User: The target is a CinA C-terminal domain-containing protein from unclassified Chloroflexota.

Target sequence: MKPLQTRLRRRKLTVAAAESCTGGLLASVLTAHSGSSEDFKGGAVVYSNEAKTIYADVAPDLIHGHGAVSSVVAGALARGARSRLNATIGLGVTGIAGPGGATPGKPVGLTYVAVDSDAYSAVKKHEWPYDREGNRLASVGAALDLLEKAME

Starting minibinder: MSEEEIEKLIEEFREFLRALRYFKGFPEAFKEEMIRILRRAAKQLAKNMGESSVKEIEKLLKEFEKELFS

Modelled complex:
């Protein structure tokens, strides 16, 4: 975290996050070092569809039309978190950590991670092959990689 | 599972471990729990792989553990 946090502060960049399957682990990592309040604006654990709408402004029609675990919803989570906290970078995570929760076409391990910023916006799809805790940890790692790309 | 698929999974695991380098400065207890999680993840990944692939995965994790606690 030290190199990322140092770079964020130097460039006066701020981060907001909306996370689902990672359950708060992403925010825990982003706040691990003292002084994080200067670069991390905050986040929400949007574990239900209703929470995604309330805390990250995800339109209910997007969730209905694409499902909560989708590229569109992940992107909307990142944009919503960024907008609501007036951050320069937004992160969004939605997926199926398991062992349950698979639906037709959406297996356990399916995860979308998104970043939104003026310089760089992307959504990355992963199908993690691990158990629940491994899938959650992998999703945090992927979100940090996107954050780093947004600062390049 | 094809050799190409196995190679992609191992490379993805390598990238996963690389992304976790940010945890080096975390409390020892947190890092120990993370390693326990990663050991289970490695076992799950390797379940249907040959001996050389299993050894590669184990080597990657051992190298990461050394770096994490260095």
């Amino acid at each position: 975290m030290k190199p990322l946090q140092t770079r964020l502060r130097r460039r006066k960049l701020t981060v907001a996050a909306a996370e689902s399957c990672t359950g708060g682990l992403l925010a825990s990592v982003l706040t691990a070092h003292s002084g994080s309040s200067e670069d991390f604006k905050g986040g929400a654990v949007v574990y239900s569809n209703e929470a995604k709408t309330i805390y990250a402004d995800v339109a209910p029609d997007l969730i209905h039309g694409h499902g909560a675990v989708s590229s569109v919803v992940a992107g909307a989570l990142a944009r919503g978190a960024r907008s609501r906290l007036n951050a320069t970078i937004g992160l969004g995570v939605t997926g199926i950590a398991g062992p349950g929760g698979a639906t037709p076409g959406k297996p356990v391990g399916l995860t979308y991670v998104a970043v939104d910023s003026d310089a760089y916006s992307a959504v990355k799809k992963h199908e993690w092959p691990y158990d629940r805790e491994g899938n959650r940890l992998a999703s945090v790692g992927a979100a940090l990689d996107l954050l780093e790309k947004a600062m390049e | 599972m094809s050799e190409e698929e196995i190679e992609k999974l191992i490379e993805e695991f390598r990238e996963f471990l690389r992304a976790l380098r940010y945890f080096k400065g975390f409390p020892e207890a947190f890092k120990e729990e993370m390693i326990r999680i990663l050991r289970r993840a490695a076992k799950q990944l390797a379940k249907n792989m040959g001996e050389s692939s299993v050894k590669e995965i184990e080597k990657l994790l051992k190298e990461f553990e050394k770096e994490l606690f260095s």

Reply: All structures and binding effects here are predictions, not measurements, and may be mistaken.

User: What does mutating the binder's phenylalanine 13 to isoleucine do?

Reply: It is predicted to weaken binding greatly. Phe13, on the binder's first helix, rests against target Tyr130, and with isoleucine the binder cannot be placed reliably. The shorter, branched side chain may be a poor substitute for ring-to-ring packing.

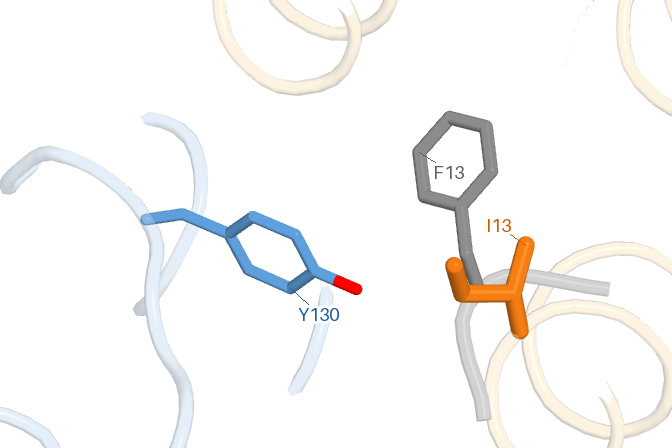
Phenylalanine 13 to isoleucine beside target Tyr130, with the old side chain gray, the new one orange and target residues blue. The close-ups each come from a single predicted structure, whose polar contacts are dashed; the description keeps to bonds found in a majority of the models.

User: What about alanine 41 to tryptophan, on the second helix?

Reply: This design scores far below the parent. Binder Ala41 also sits against target Tyr130, and no dependable binding arrangement emerges with tryptophan. Its double ring probably crowds a spot suited to a methyl group.

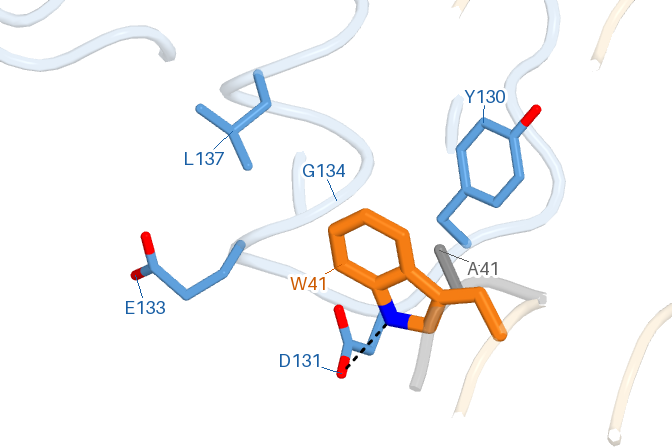
Alanine 41 to tryptophan, with target Tyr130, Gly134 and Leu137.

User: And leucine 38 to phenylalanine?

Reply: It underperforms in silico. Leu38, on the binder's second helix, touches target Leu137, whereas phenylalanine finds no lasting contact. Binder Leu20 loses Leu137 too, although binder Arg21 gains a salt bridge to target Asp145. Shape seems to matter here as well as hydrophobicity.

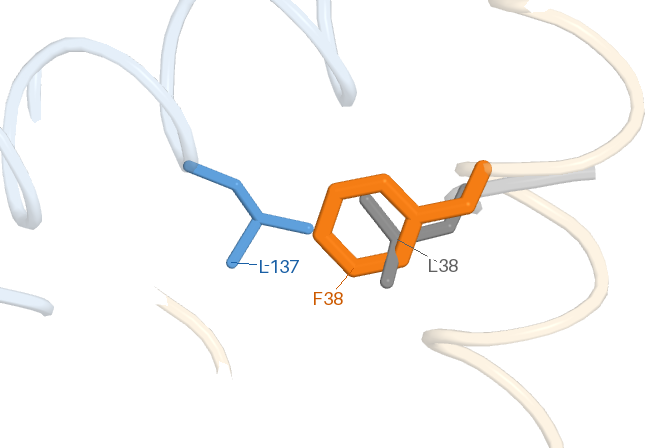
Leucine 38 to phenylalanine near target Leu137.

User: How does phenylalanine 16 to methionine fare?

Reply: It is predicted to improve binding, and this design becomes the parent. On the first helix, methionine keeps the ring's contacts with target Tyr130 and Ala138 but gives up Leu137. Binder Phe23 gains target Leu25 and Val140, and binder Arg18 pairs with target Glu148, while binder Phe13 and Leu45 lose their contacts. A flexible side chain may let the helix settle more comfortably.

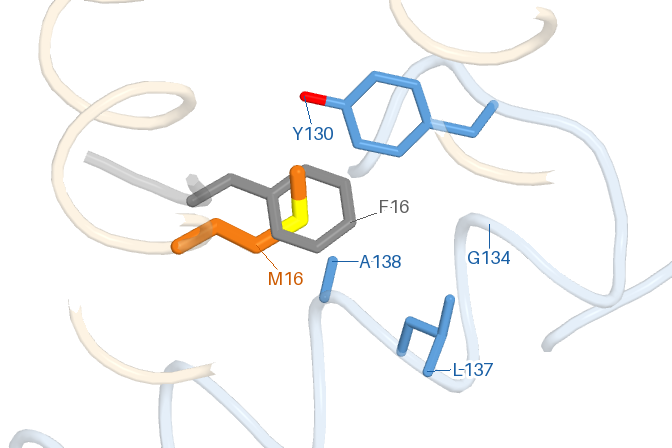
Phenylalanine 16 to methionine among target Tyr130, Leu137 and Ala138.

User: What happens with phenylalanine 26 to tyrosine, in the binder's loop?

Reply: The design scores below the parent. Tyrosine still lies against target Val29 and Ala32 and adds hydrogen bonds to the backbone of Ser28 and Val29, but binder Phe23 and Phe30 lose target Leu25. The new bonds may not repay the lost packing and the cost of stripping water from a hydroxyl.

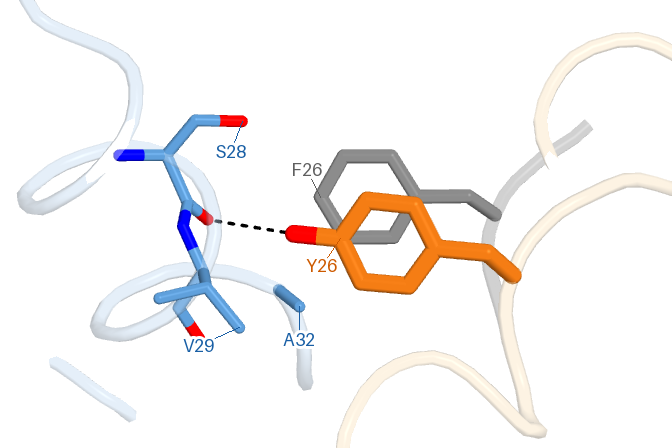
Phenylalanine 26 to tyrosine beside target Ser28, Val29 and Ala32.

User: What if methionine 16 to tyrosine, isoleucine 37 to lysine and arginine 40 to lysine are combined?

Reply: Together they are predicted to impair binding severely. Binder Tyr16 adds a hydrogen bond to the backbone of target Gly134. On the binder's second helix, Lys37 forms a salt bridge with target Glu133 but lacks isoleucine's contact with target Leu137, and Lys40 drops the bridge to target Asp131. The whole binder shifts, and no single mutation can be blamed.

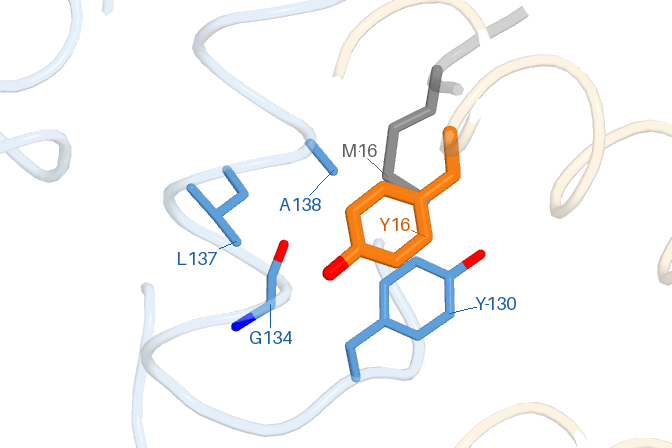
Methionine 16 to tyrosine, with target Tyr130, Gly134 and Ala138.

User: How about leucine 38 to lysine?

Reply: It underperforms the parent by a wide margin in silico. Leucine's contact with target Leu137 gives way to an uncertain placement of the whole binder, plausibly because a charge is costly in this greasy spot.

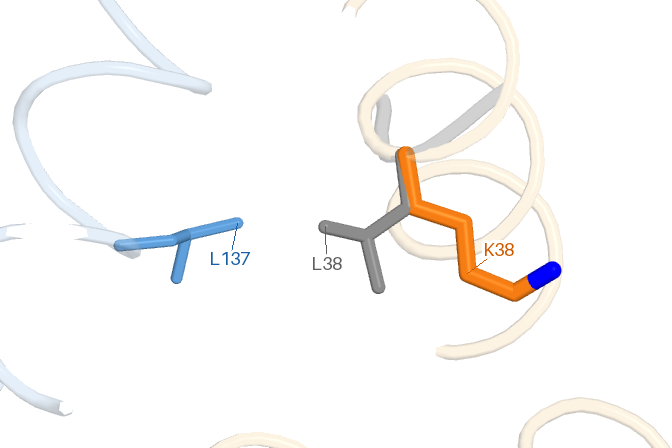
Leucine 38 to lysine near target Leu137.

User: What comes of alanine 19 to serine, tyrosine 22 to histidine and arginine 40 to lysine?

Reply: This design outperforms the parent in silico, so all three mutations carry forward. On the binder's first helix, Ser19 stays against target Gly141. Binder His22 keeps target Leu4 and Leu144, loses tyrosine's hydrogen bond to Glu148 and bonds backbone to backbone with Met1. Here binder Lys40 preserves the salt bridge to target Asp131. Binder Leu9, Phe13 and Met16 gain target Pro129, Tyr130 and Trp128, respectively. That closer fit may explain the gain, though the mutations' shares cannot be separated.

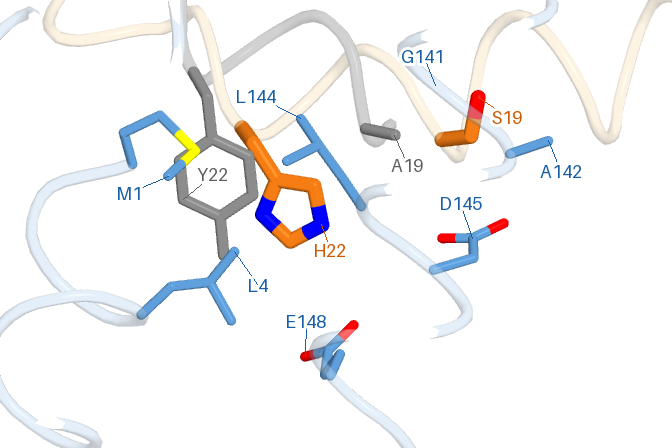
Tyrosine 22 to histidine and alanine 19 to serine, with target Met1, Leu4, Gly141, Leu144 and Glu148.

User: And glycine 25 to serine?

Reply: Predicted binding is essentially unchanged, so the parent stays. The loop glycine only grazes target His33, while serine hydrogen-bonds to it. Those bonds may merely replace bonds to water.

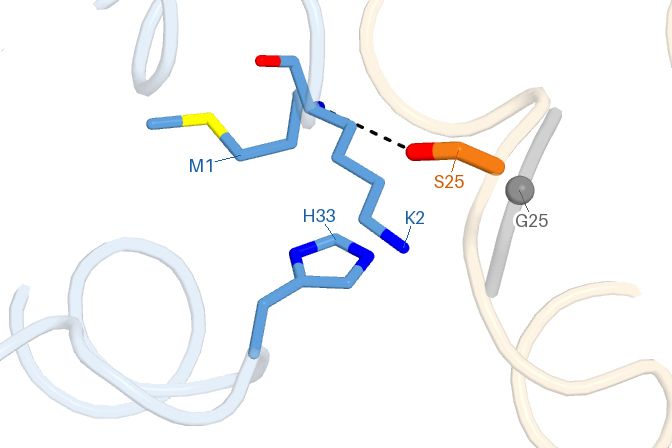
Glycine 25 to serine near target Met1, Lys2 and His33.

User: What about glutamate 12 to valine, methionine 16 to valine and alanine 41 to tryptophan?

Reply: The combination is predicted to diminish binding sharply. Both valines keep target Trp128, but binder Val16 lacks methionine's contact with target Tyr130. Binder Trp41 spreads onto target Gly134, Leu137 and Ala138, while binder Phe13, Leu38 and Gln44 lose their partners. Tryptophan may be displacing its neighbors, though the valines could also contribute.

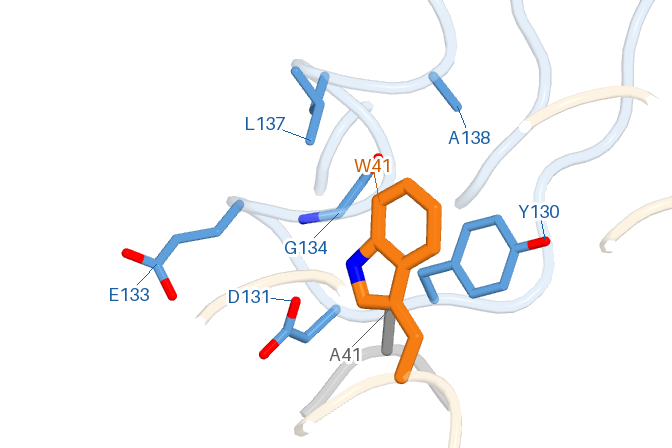
Alanine 41 to tryptophan among target Tyr130, Gly134, Leu137 and Ala138.

User: How do glutamate 12 to valine, phenylalanine 13 to methionine and isoleucine 37 to glutamate do together?

Reply: They score far below the parent. The original residues cover target Trp128, Tyr130, Glu133 and Leu137, and the mutant yields no trustworthy complex. Lost packing or repulsion between binder Glu37 and target Glu133 could be responsible.

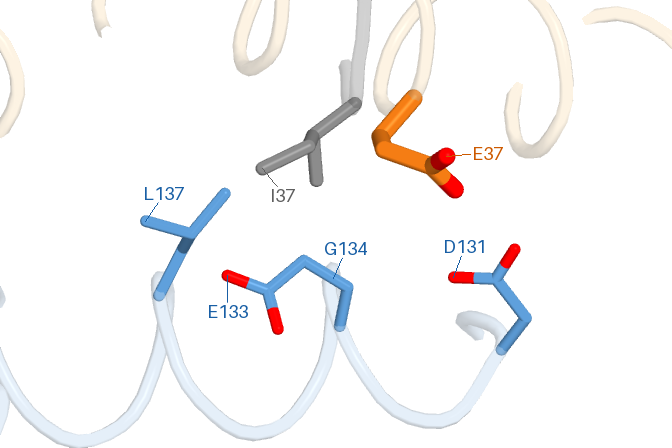
Isoleucine 37 to glutamate, with target Asp131, Glu133 and Leu137.

User: And phenylalanine 26 to tyrosine with leucine 38 to alanine and glutamine 44 to aspartate?

Reply: This design underperforms badly in silico. Binder Tyr26 hydrogen-bonds to the backbone of target Val29 but loses Met1, and binder Ala38 falls short of target Leu137. On the second helix, binder Asp44 trades glutamine's contact with target Tyr130 for a place near the likewise negative Asp131. Poorer packing and repulsion probably add up.

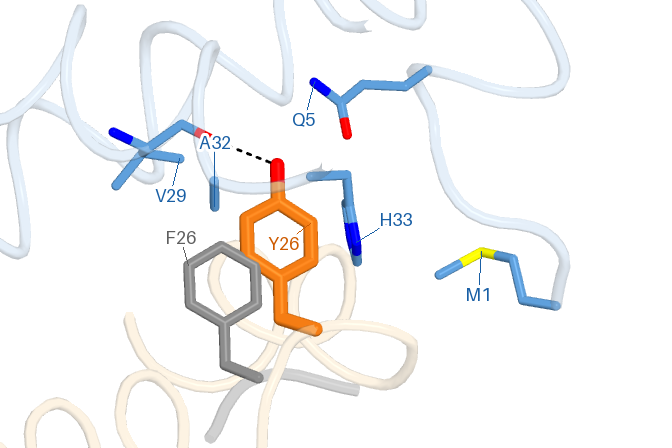
Phenylalanine 26 to tyrosine beside target Met1, Val29, Ala32 and His33.

User: What does phenylalanine 26 to threonine do?

Reply: It is predicted to weaken binding drastically. The parent's ring spans target Met1, Val29, Ala32 and His33, and with threonine the binder's position becomes uncertain. A small polar residue probably cannot cover this patch.

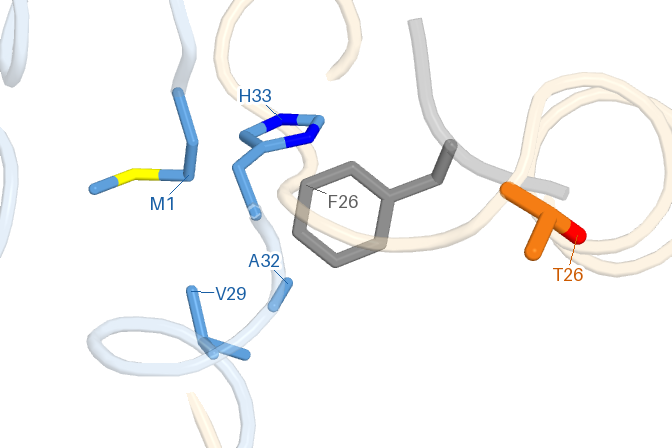
Phenylalanine 26 to threonine, overlaid on the parent's pose, with target Met1, Val29, Ala32 and His33.

User: How about leucine 45 to lysine, on the second helix?

Reply: It scores far below the parent. Lysine keeps leucine's contacts with target Pro129 and Tyr130 and adds a hydrogen bond to the Pro129 backbone, while binder Gln44 loses Tyr130. Partly burying a charge may hurt, but the contacts alone do not explain so large a drop.

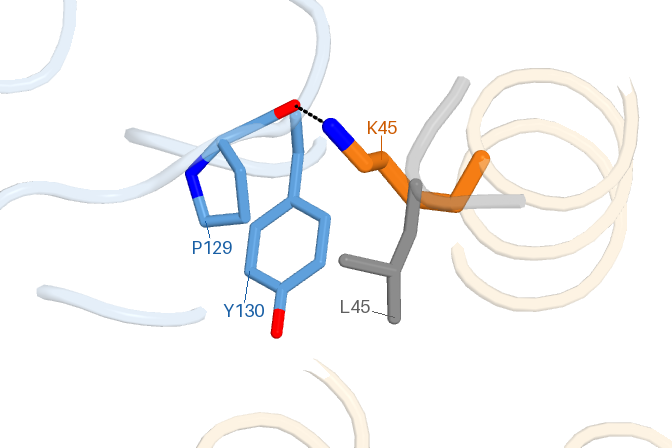
Leucine 45 to lysine beside target Pro129 and Tyr130.

User: And alanine 41 to valine?

Reply: This mutation is predicted to impair binding. Valine still meets target Tyr130, but binder Phe13, Met16 and Leu45 lose target Tyr130, Trp128 and Pro129, respectively. Even modest extra bulk seems to pry the binder off this target loop.

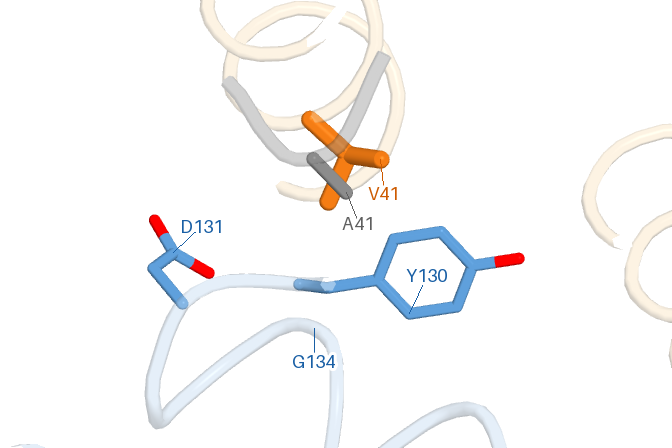
Alanine 41 to valine, with target Tyr130, Asp131 and Gly134.

User: What happens with arginine 18 to tyrosine?

Reply: The design scores about level with the parent, which is kept. Arg18, on the binder's first helix, forms a salt bridge with target Asp145, whereas tyrosine has no consistent partner. That bridge apparently contributes little.

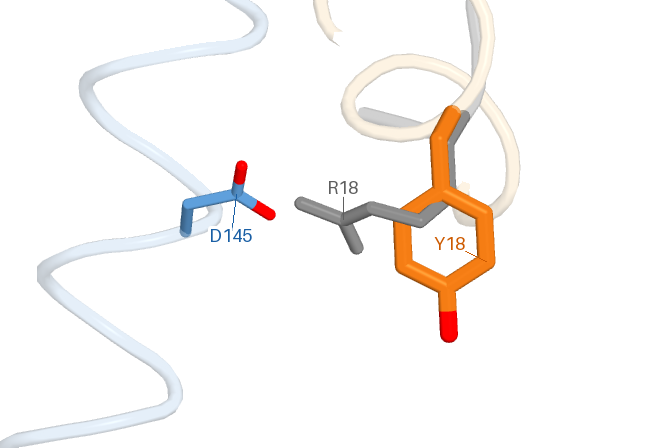
Arginine 18 to tyrosine near target Asp145.

User: Which design is best overall, and what does this target want from a binder?

Reply: The best carries phenylalanine 16 to methionine, alanine 19 to serine, tyrosine 22 to histidine and arginine 40 to lysine. It scores far above the start, with a confidently predicted interface.

Its sequence: MSEEEIEKLIEEFREMLRSLRHFKGFPEAFKEEMIRILRKAAKQLAKNMGESSVKEIEKLLKEFEKELFS

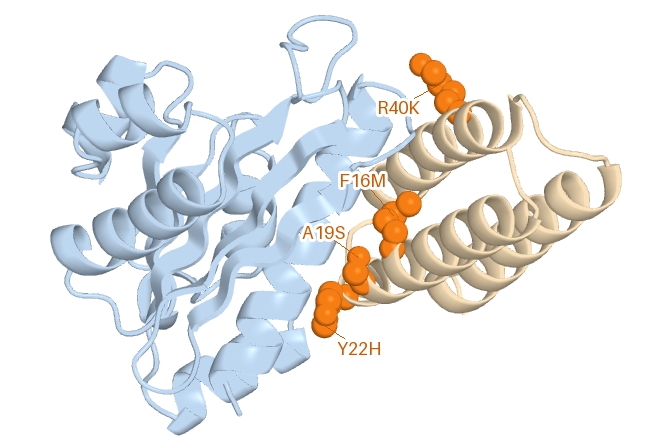
The final complex, with the target pale blue, the binder pale orange and side chains that differ from the start as orange spheres.

The predictions favor closely fitted nonpolar packing in three areas. Around the target's Trp128 to Tyr130 loop, they favor a binder with aromatic Phe13, flexible Met16, tiny Ala41 and uncharged Leu45. Against target Leu137, they favor binder Leu38, probably helped by Ile37. Over target Val29 and Ala32, they favor the plain ring of binder Phe26. The binder's Ser19, His22 and Lys40 are supported only as a set.

They disfavor bulk at binder position 41, a ring at 38, lysine at 38 or 45, and smaller replacements for the rings at 13 and 26. Extra hydrogen bonds or salt bridges are no dependable route to better predicted binding, especially when they cost nonpolar contact.